Interviewer: What is the target, and where does the binder sit?

Designer: It is glucose 1-dehydrogenase 4 from Caulobacteraceae, possibly just one domain of it. The site combines a sheet edge with a neighbouring helix. All structures and outcomes here are computer predictions, with nothing measured at the bench.

Interviewer: The target sequence is MKKAIVTGGSGLIGSGLCQALSDRGWEVASFDLKPGEGAARHIDCDVGDEQSVARAFQTLGWSALDLLVNNGGVADPVNGLLVDLSLADWRKVVDSHLTGAFLMCRSAIPLLRDGGSIVNMASTRAFMSEPETEA

The starting 70-residue minibinder is MFFIALVLFAYSIKKDGELNWDASRDLFKEFRDKMEKKFEESGHLTVEDLVELIVEFIEKLFEKSDENRQ

Folding the sequences together gives this model.
């Protein structure tokens, strides 16, 4: 049975991924601050906090892993008003995406089986009024 | 009007430390093309559309790397 960790598995995209993987026979753990409503096992985890990540992997107790999906760290990019973005807001976005992915990869790679994969998702939303590309 | 841009890349680790980057690259192009086509047809991507495409990408990544072991 293939084993997967999905960060942010209680969120909109994450819960869908957890369900779809579970439906396909994967054993799925969701690393999230909030419990999800699905087949995935919830593991309480703040992926931006080093000790939280370490505890989450200890609680999980898996000695092998096939897939890590880094989906957590969900601060949306702003729509191009960089001059209005505080440094604290920017650090929040960067830390939630990059630090979380780093910490999860560092802990997951030693568990990863031959042929296993890490899939990183970086969601960029532009709320700009831009023309659609239409044919 | 808004666009959702999703950057997706995969990283395969073999026990001997060898990375199969070529397989991931081809599958990512396919994923991107399907996503772009779906967006052009309907003007948006639903959560269900994204999940389906991501899961399909994951499955193909694993199946392609193991095909020669039969």

How do they meet?

Designer: The binder's first strand and the loop before it pair with the target's backbone from G115 to T124. Its second helix lies across target L12 to R24 and reaches W26 and L67.

Interviewer: How do the binder mutations F2I, K14L and F57K fare?

Designer: That candidate ranks lower, so the start remains the incumbent. Originally, K14 rests against target D114, F57 grazes target V119, and F2 is peripheral. The candidate has no reliable placement, so its contacts are unknown, but a charge beside a valine may be unwelcome.

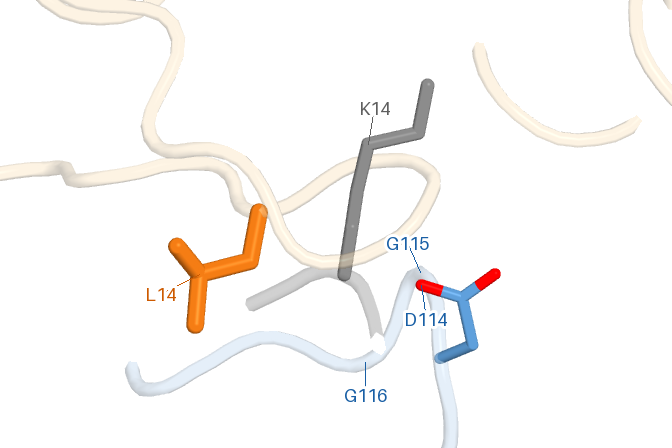
K14L near target D114, G115 and G116, overlaid on the earlier pose, with the old side chain gray, the new orange and target residues blue. Only one of the repeated predictions is pictured each time, with dashes for its possible hydrogen bonds; only those that persist from model to model count as bonds in the text.

Interviewer: What about S12M, I13R, K14H and E59D?

Designer: They are predicted to be tolerated, with no gain, so the incumbent stays. M12 loses the hydrogen bond to target S117, while R13 keeps the strand pairing and bonds to the backbone of target I109. H14 only brushes target D114, and the shorter D59 preserves the salt bridge with target R24. Gains and losses may cancel.

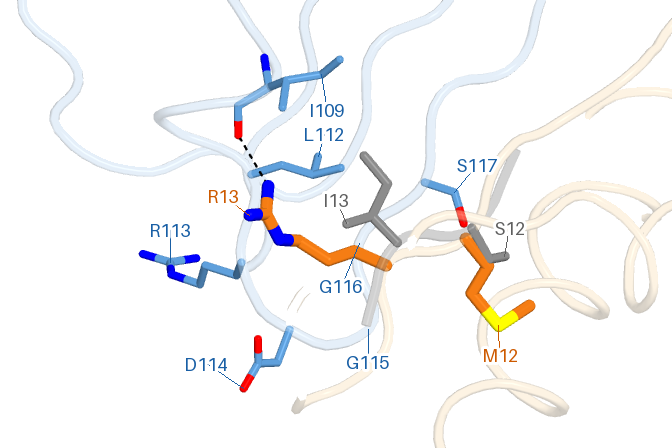
I13R and S12M beside target I109, L112 and S117.

Interviewer: And I4P, L6I and V55M?

Designer: This candidate ranks higher and becomes the incumbent. In the binder's helix, V55 packs only against target R24, whereas M55 also reaches L17, A20 and L21. A long, flexible, nonpolar side chain plausibly fills that surface better, though it isn't tested alone. P4 stays peripheral, and I6 gives up packing against target M121.

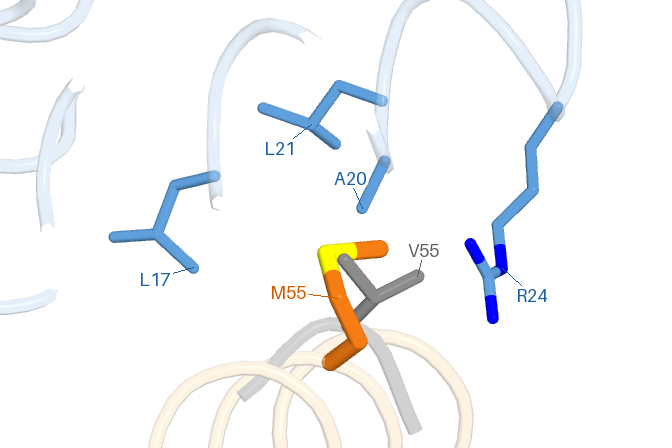
V55M against target L17, A20, L21 and R24.

Interviewer: What happens with V7A, K14N, V51A and L61Y?

Designer: They are predicted to bind far worse and are dropped. A51 still touches target G16 but loses L17, and binder V47 loses target I13, so the grip between helices may be loosening. A7 retains its backbone bond to target A122, although alanine favors strands less than valine. N14 changes little, and Y61 presses against target S117.

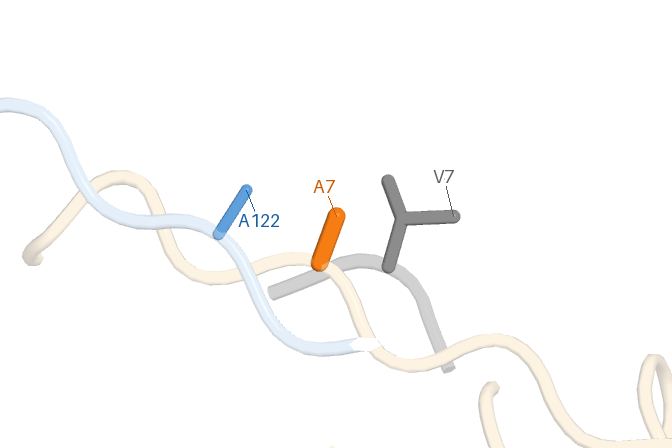
V7A beside target A122.

Interviewer: How about F3I, I13D and L61S?

Designer: The candidate ranks lower, and the incumbent stands. I13 packs against target L112 and pairs with G115 and G116, but D13 does neither. Aspartate is a poor strand former and brings negative charge near target D114, either of which could explain that. I3 and S61 make only glancing contacts.

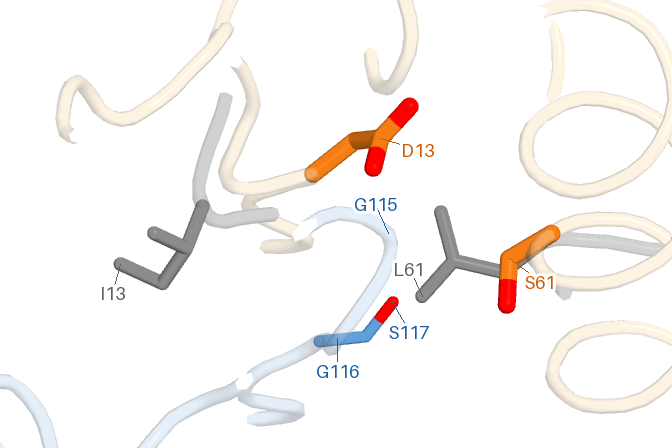
I13D and L61S near target G115, G116 and S117, with the old binder overlaid on the new pose.

Interviewer: What do P4A, E59A and F62S do?

Designer: Together they are predicted to be damaging, so none is kept. A59 cannot form the salt bridge with target R24. S62 trades the ring's broad contact, including target W26 and L67, for a hydrogen bond to K2. A4 has little contact to lose. The two helix changes are the likelier causes, but I can't separate them.

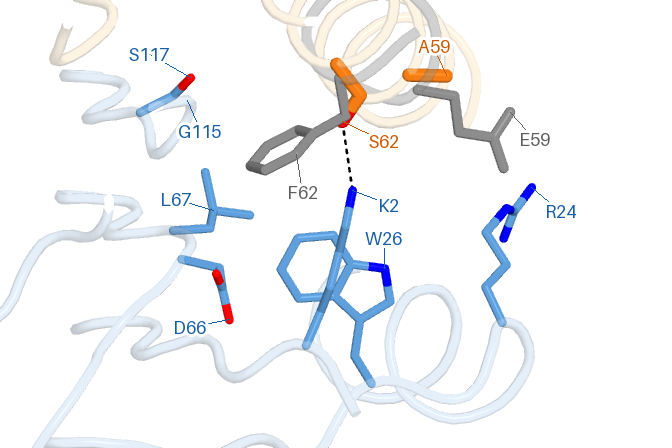
F62S and E59A near target K2, R24, W26 and L67.

Interviewer: What about M1N, V7N, I13K and S65L?

Designer: Predicted binding improves, making this the incumbent. K13 keeps the strand pairing and the packing against target L112, and adds a hydrogen bond to that residue's backbone. Lysine's carbon stem and polar tip seem suited to both jobs. L65 still lies against target G115 but loses serine's hydrogen bond. N7 preserves the pairing with target A122, and N1 makes no lasting contact. The credit belongs to the group.

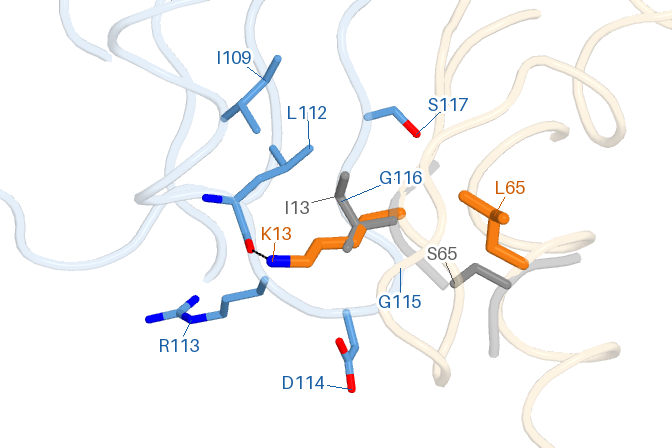
I13K and S65L near target L112, D114 and G115.

Interviewer: And A10F, L19I, L50F and I58Q?

Designer: This candidate ranks far lower and is discarded. In the incumbent, A10, L19 and I58 pack against target V119, I109 and L67 respectively, while L50 skims target I13. With no trustworthy pose for the candidate, I can only suggest that phenylalanine crowds position 10, or that polar glutamine suits the greasy patch around target L67 poorly.

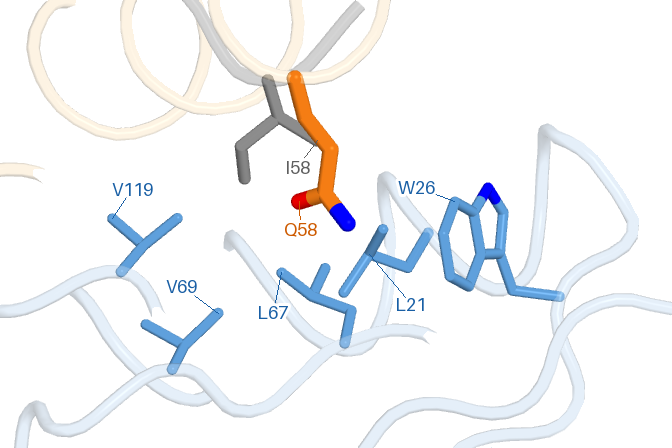
I58Q overlaid on the earlier pose, near target L21, L67, V69 and V119.

Interviewer: How do F2L, S12H and F57Y compare?

Designer: They are predicted to bind worse, so nothing carries forward. H12 leans on target S117 without serine's hydrogen bond, Y57 still meets target V119, and L2 grazes target E130. The earlier methionine at 12 also lacks that bond, yet its candidate holds level. Perhaps the added hydroxyl at 57 sits badly beside valine, but the contacts don't settle it.

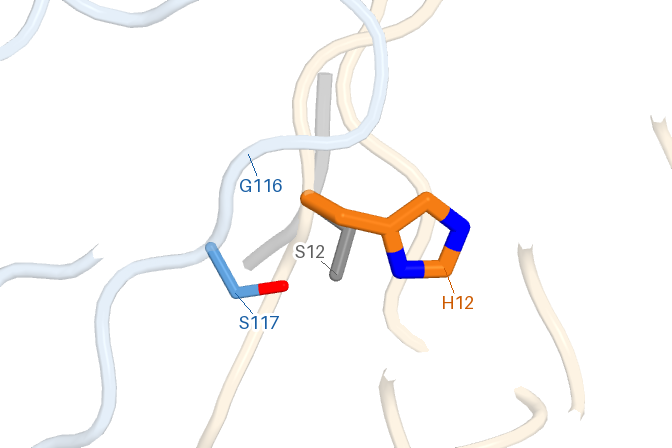
S12H beside target G116 and S117.

Interviewer: What about F2I, A5P and N7T?

Designer: The ranking is essentially unchanged, and so is the incumbent. I2 stays off the target, and P5, like alanine, only brushes target S123 and T124. T7 makes the same backbone bond to target A122 as every residue tried there, so that bond doesn't appear to require a particular side chain.

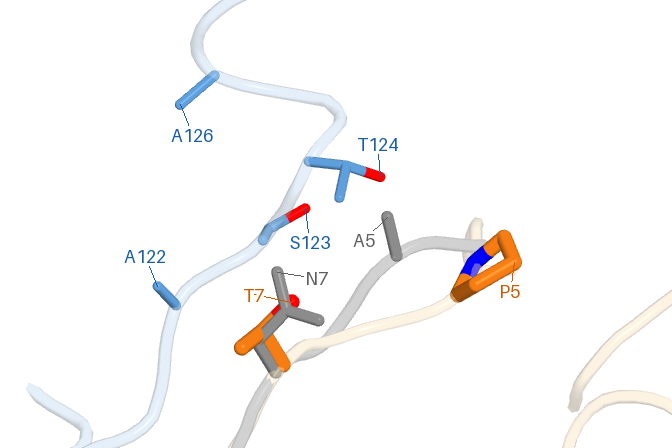
A5P and N7T near target A122, S123 and T124.

Interviewer: And S12A, L61A, F62M and R69K?

Designer: That set ranks lower and is left behind. A12 loses the bond to target S117 and takes over from binder Y11 in pairing with target I118, while binder A10 now pairs with target N120. The strand appears to slip out of register, which may be the cost. M62 keeps target W26 but loses L67 and S117, and A61 and K69 lose their faint contacts.

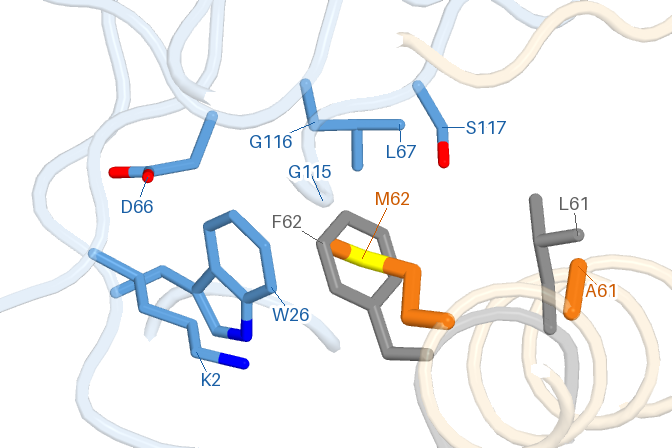
F62M and L61A near target W26, L67 and S117.

Interviewer: What comes of P4T, A5G and F57L?

Designer: They are predicted to be damaging, and the incumbent stays. L57 only skims target V119, where phenylalanine packs properly, and binder L19 loses target I109. T4 and G5 leave the loop's contacts much as they were, though removing proline and adding glycine could make it floppier.

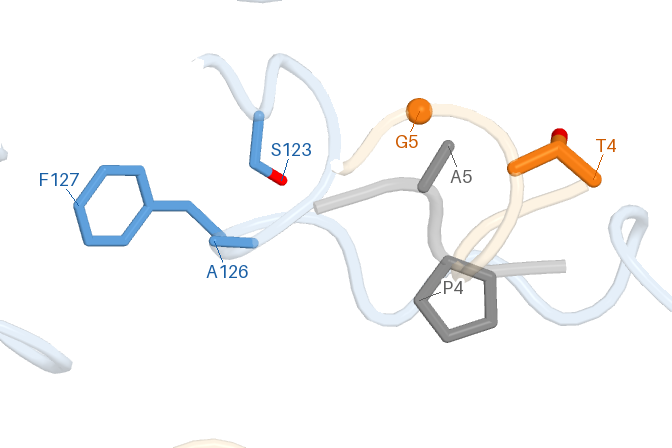
A5G and P4T near target S123, A126 and F127.

Interviewer: How about L8I, K15R and F62L?

Designer: This candidate ranks about level and isn't adopted. I8 adds target V119 to its contact with M121, and R15 stays loosely beside target D114. L62 keeps target W26 but loses L67 and S117. Either the gain at 8 offsets that, or the ring matters less than its many contacts suggest.

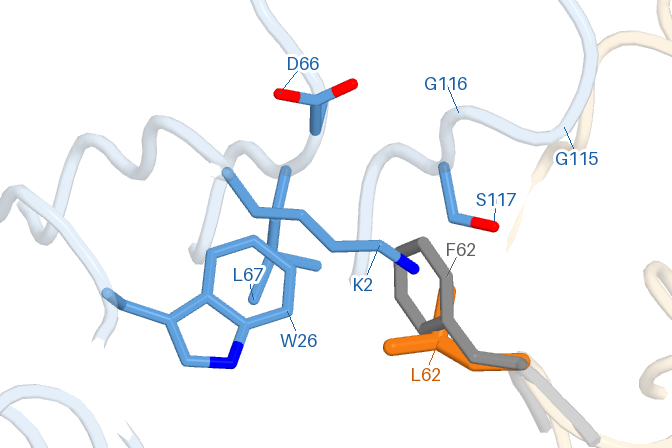
F62L near target W26, L67 and S117.

Interviewer: What about F9I, K14H and D66E?

Designer: They are predicted to be advantageous and give a new incumbent. I9 keeps the backbone bond to target N120 but loses the ring's packing there. H14, like lysine, only brushes target D114, and position 66 has no stable contact before or after. The contacts don't explain the gain, though beta-branched isoleucine may steady the strand.

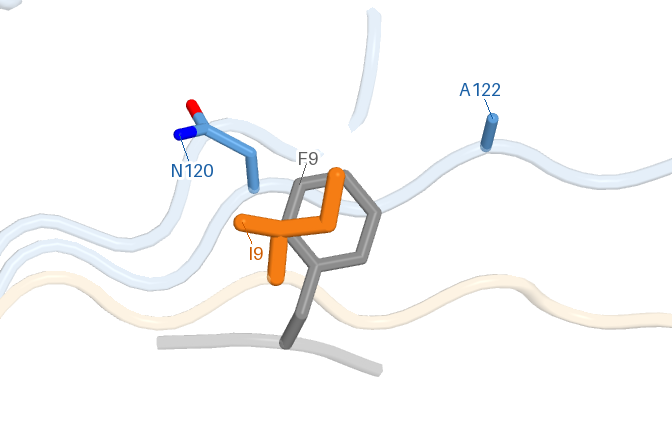
F9I beside target N120 and A122.

Interviewer: And L8I, L50F and F62N?

Designer: Predicted binding is about the same, so the incumbent holds. I8 again adds target V119, and F50 packs against target I13, which leucine only skims. N62 abandons most of the ring's contacts. Added packing may compensate, but a ring at 62 seems dispensable in this combination. L50F alone also seems unlikely to explain the earlier steep drop.

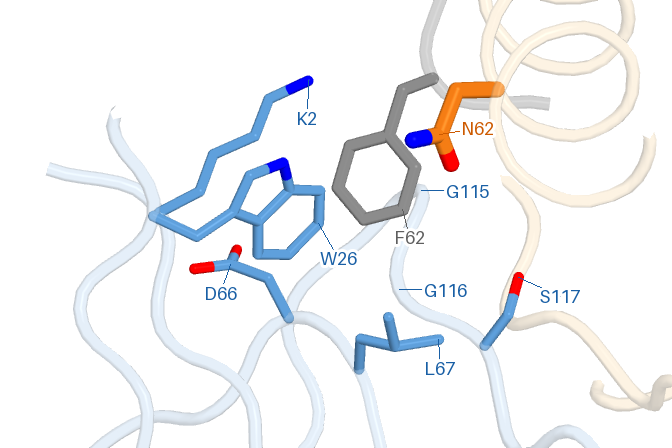
F62N near target K2, W26, L67 and G115.

Interviewer: How do A5P, I6V and R69A fare?

Designer: They are predicted to be neutral and aren't kept. P5 still hydrogen-bonds to target T124 through its backbone, V6 remains in light contact around target M121, and A69 is as detached as arginine. Binder V51 loses its packing against target L17 without an evident penalty, so that contact alone may not explain the drop in the V51A candidate.

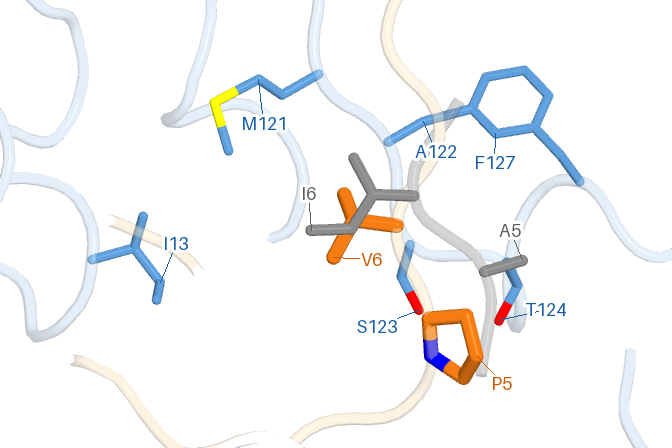
A5P and I6V near target M121, A122, S123 and T124.

Interviewer: Which design is best overall?

Designer: The incumbent carrying M1N, I4P, L6I, V7N, F9I, I13K, K14H, V55M, S65L and D66E. It ranks far higher than the start, with a confidently predicted interface.

Its sequence is NFFPAINLIAYSKHKDGELNWDASRDLFKEFRDKMEKKFEESGHLTVEDLVELIMEFIEKLFEKLEENRQ

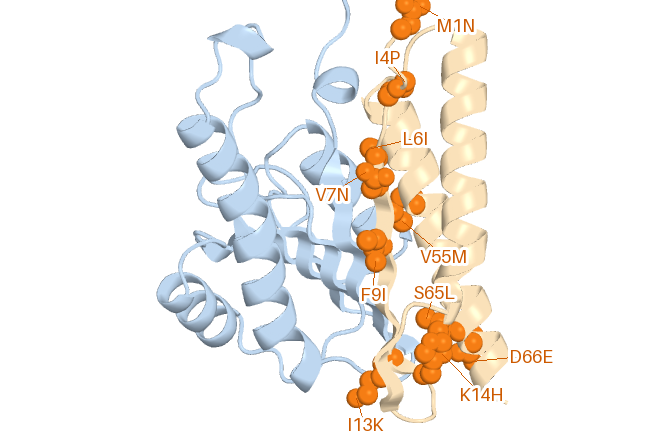
The whole final complex, with the target pale blue, the binder pale orange and side chains that differ from the start as orange spheres.

Interviewer: So what does this target want from a binder?

Designer: The predictions favor a strand held in register, with binder positions 5, 7, 9, 11 and 13 bonding to the target's backbone from T124 back to G115. Along it, they favor nonpolar side chains at 8 and 10 for target M121 and V119, serine at 12 for S117, and a long side chain at 13 for L112, with lysine in the best design.

On the helix, they favor nonpolar residues at 47, 51, 54 and 58, methionine at 55 across target L17 to R24, phenylalanine at 57 over V119, and an acid at 59 facing R24. Binder 62 covers target W26 and L67 but can vary, as can peripheral positions such as 2 and 69.

The changes to avoid are aspartate at 13, bulk at 10, alanine at 51, a polar residue at 58, losing the acid at 59, and replacing F57 or L61. Each appears only in lower-ranking candidates, but always alongside other mutations, so these cautions remain inferences.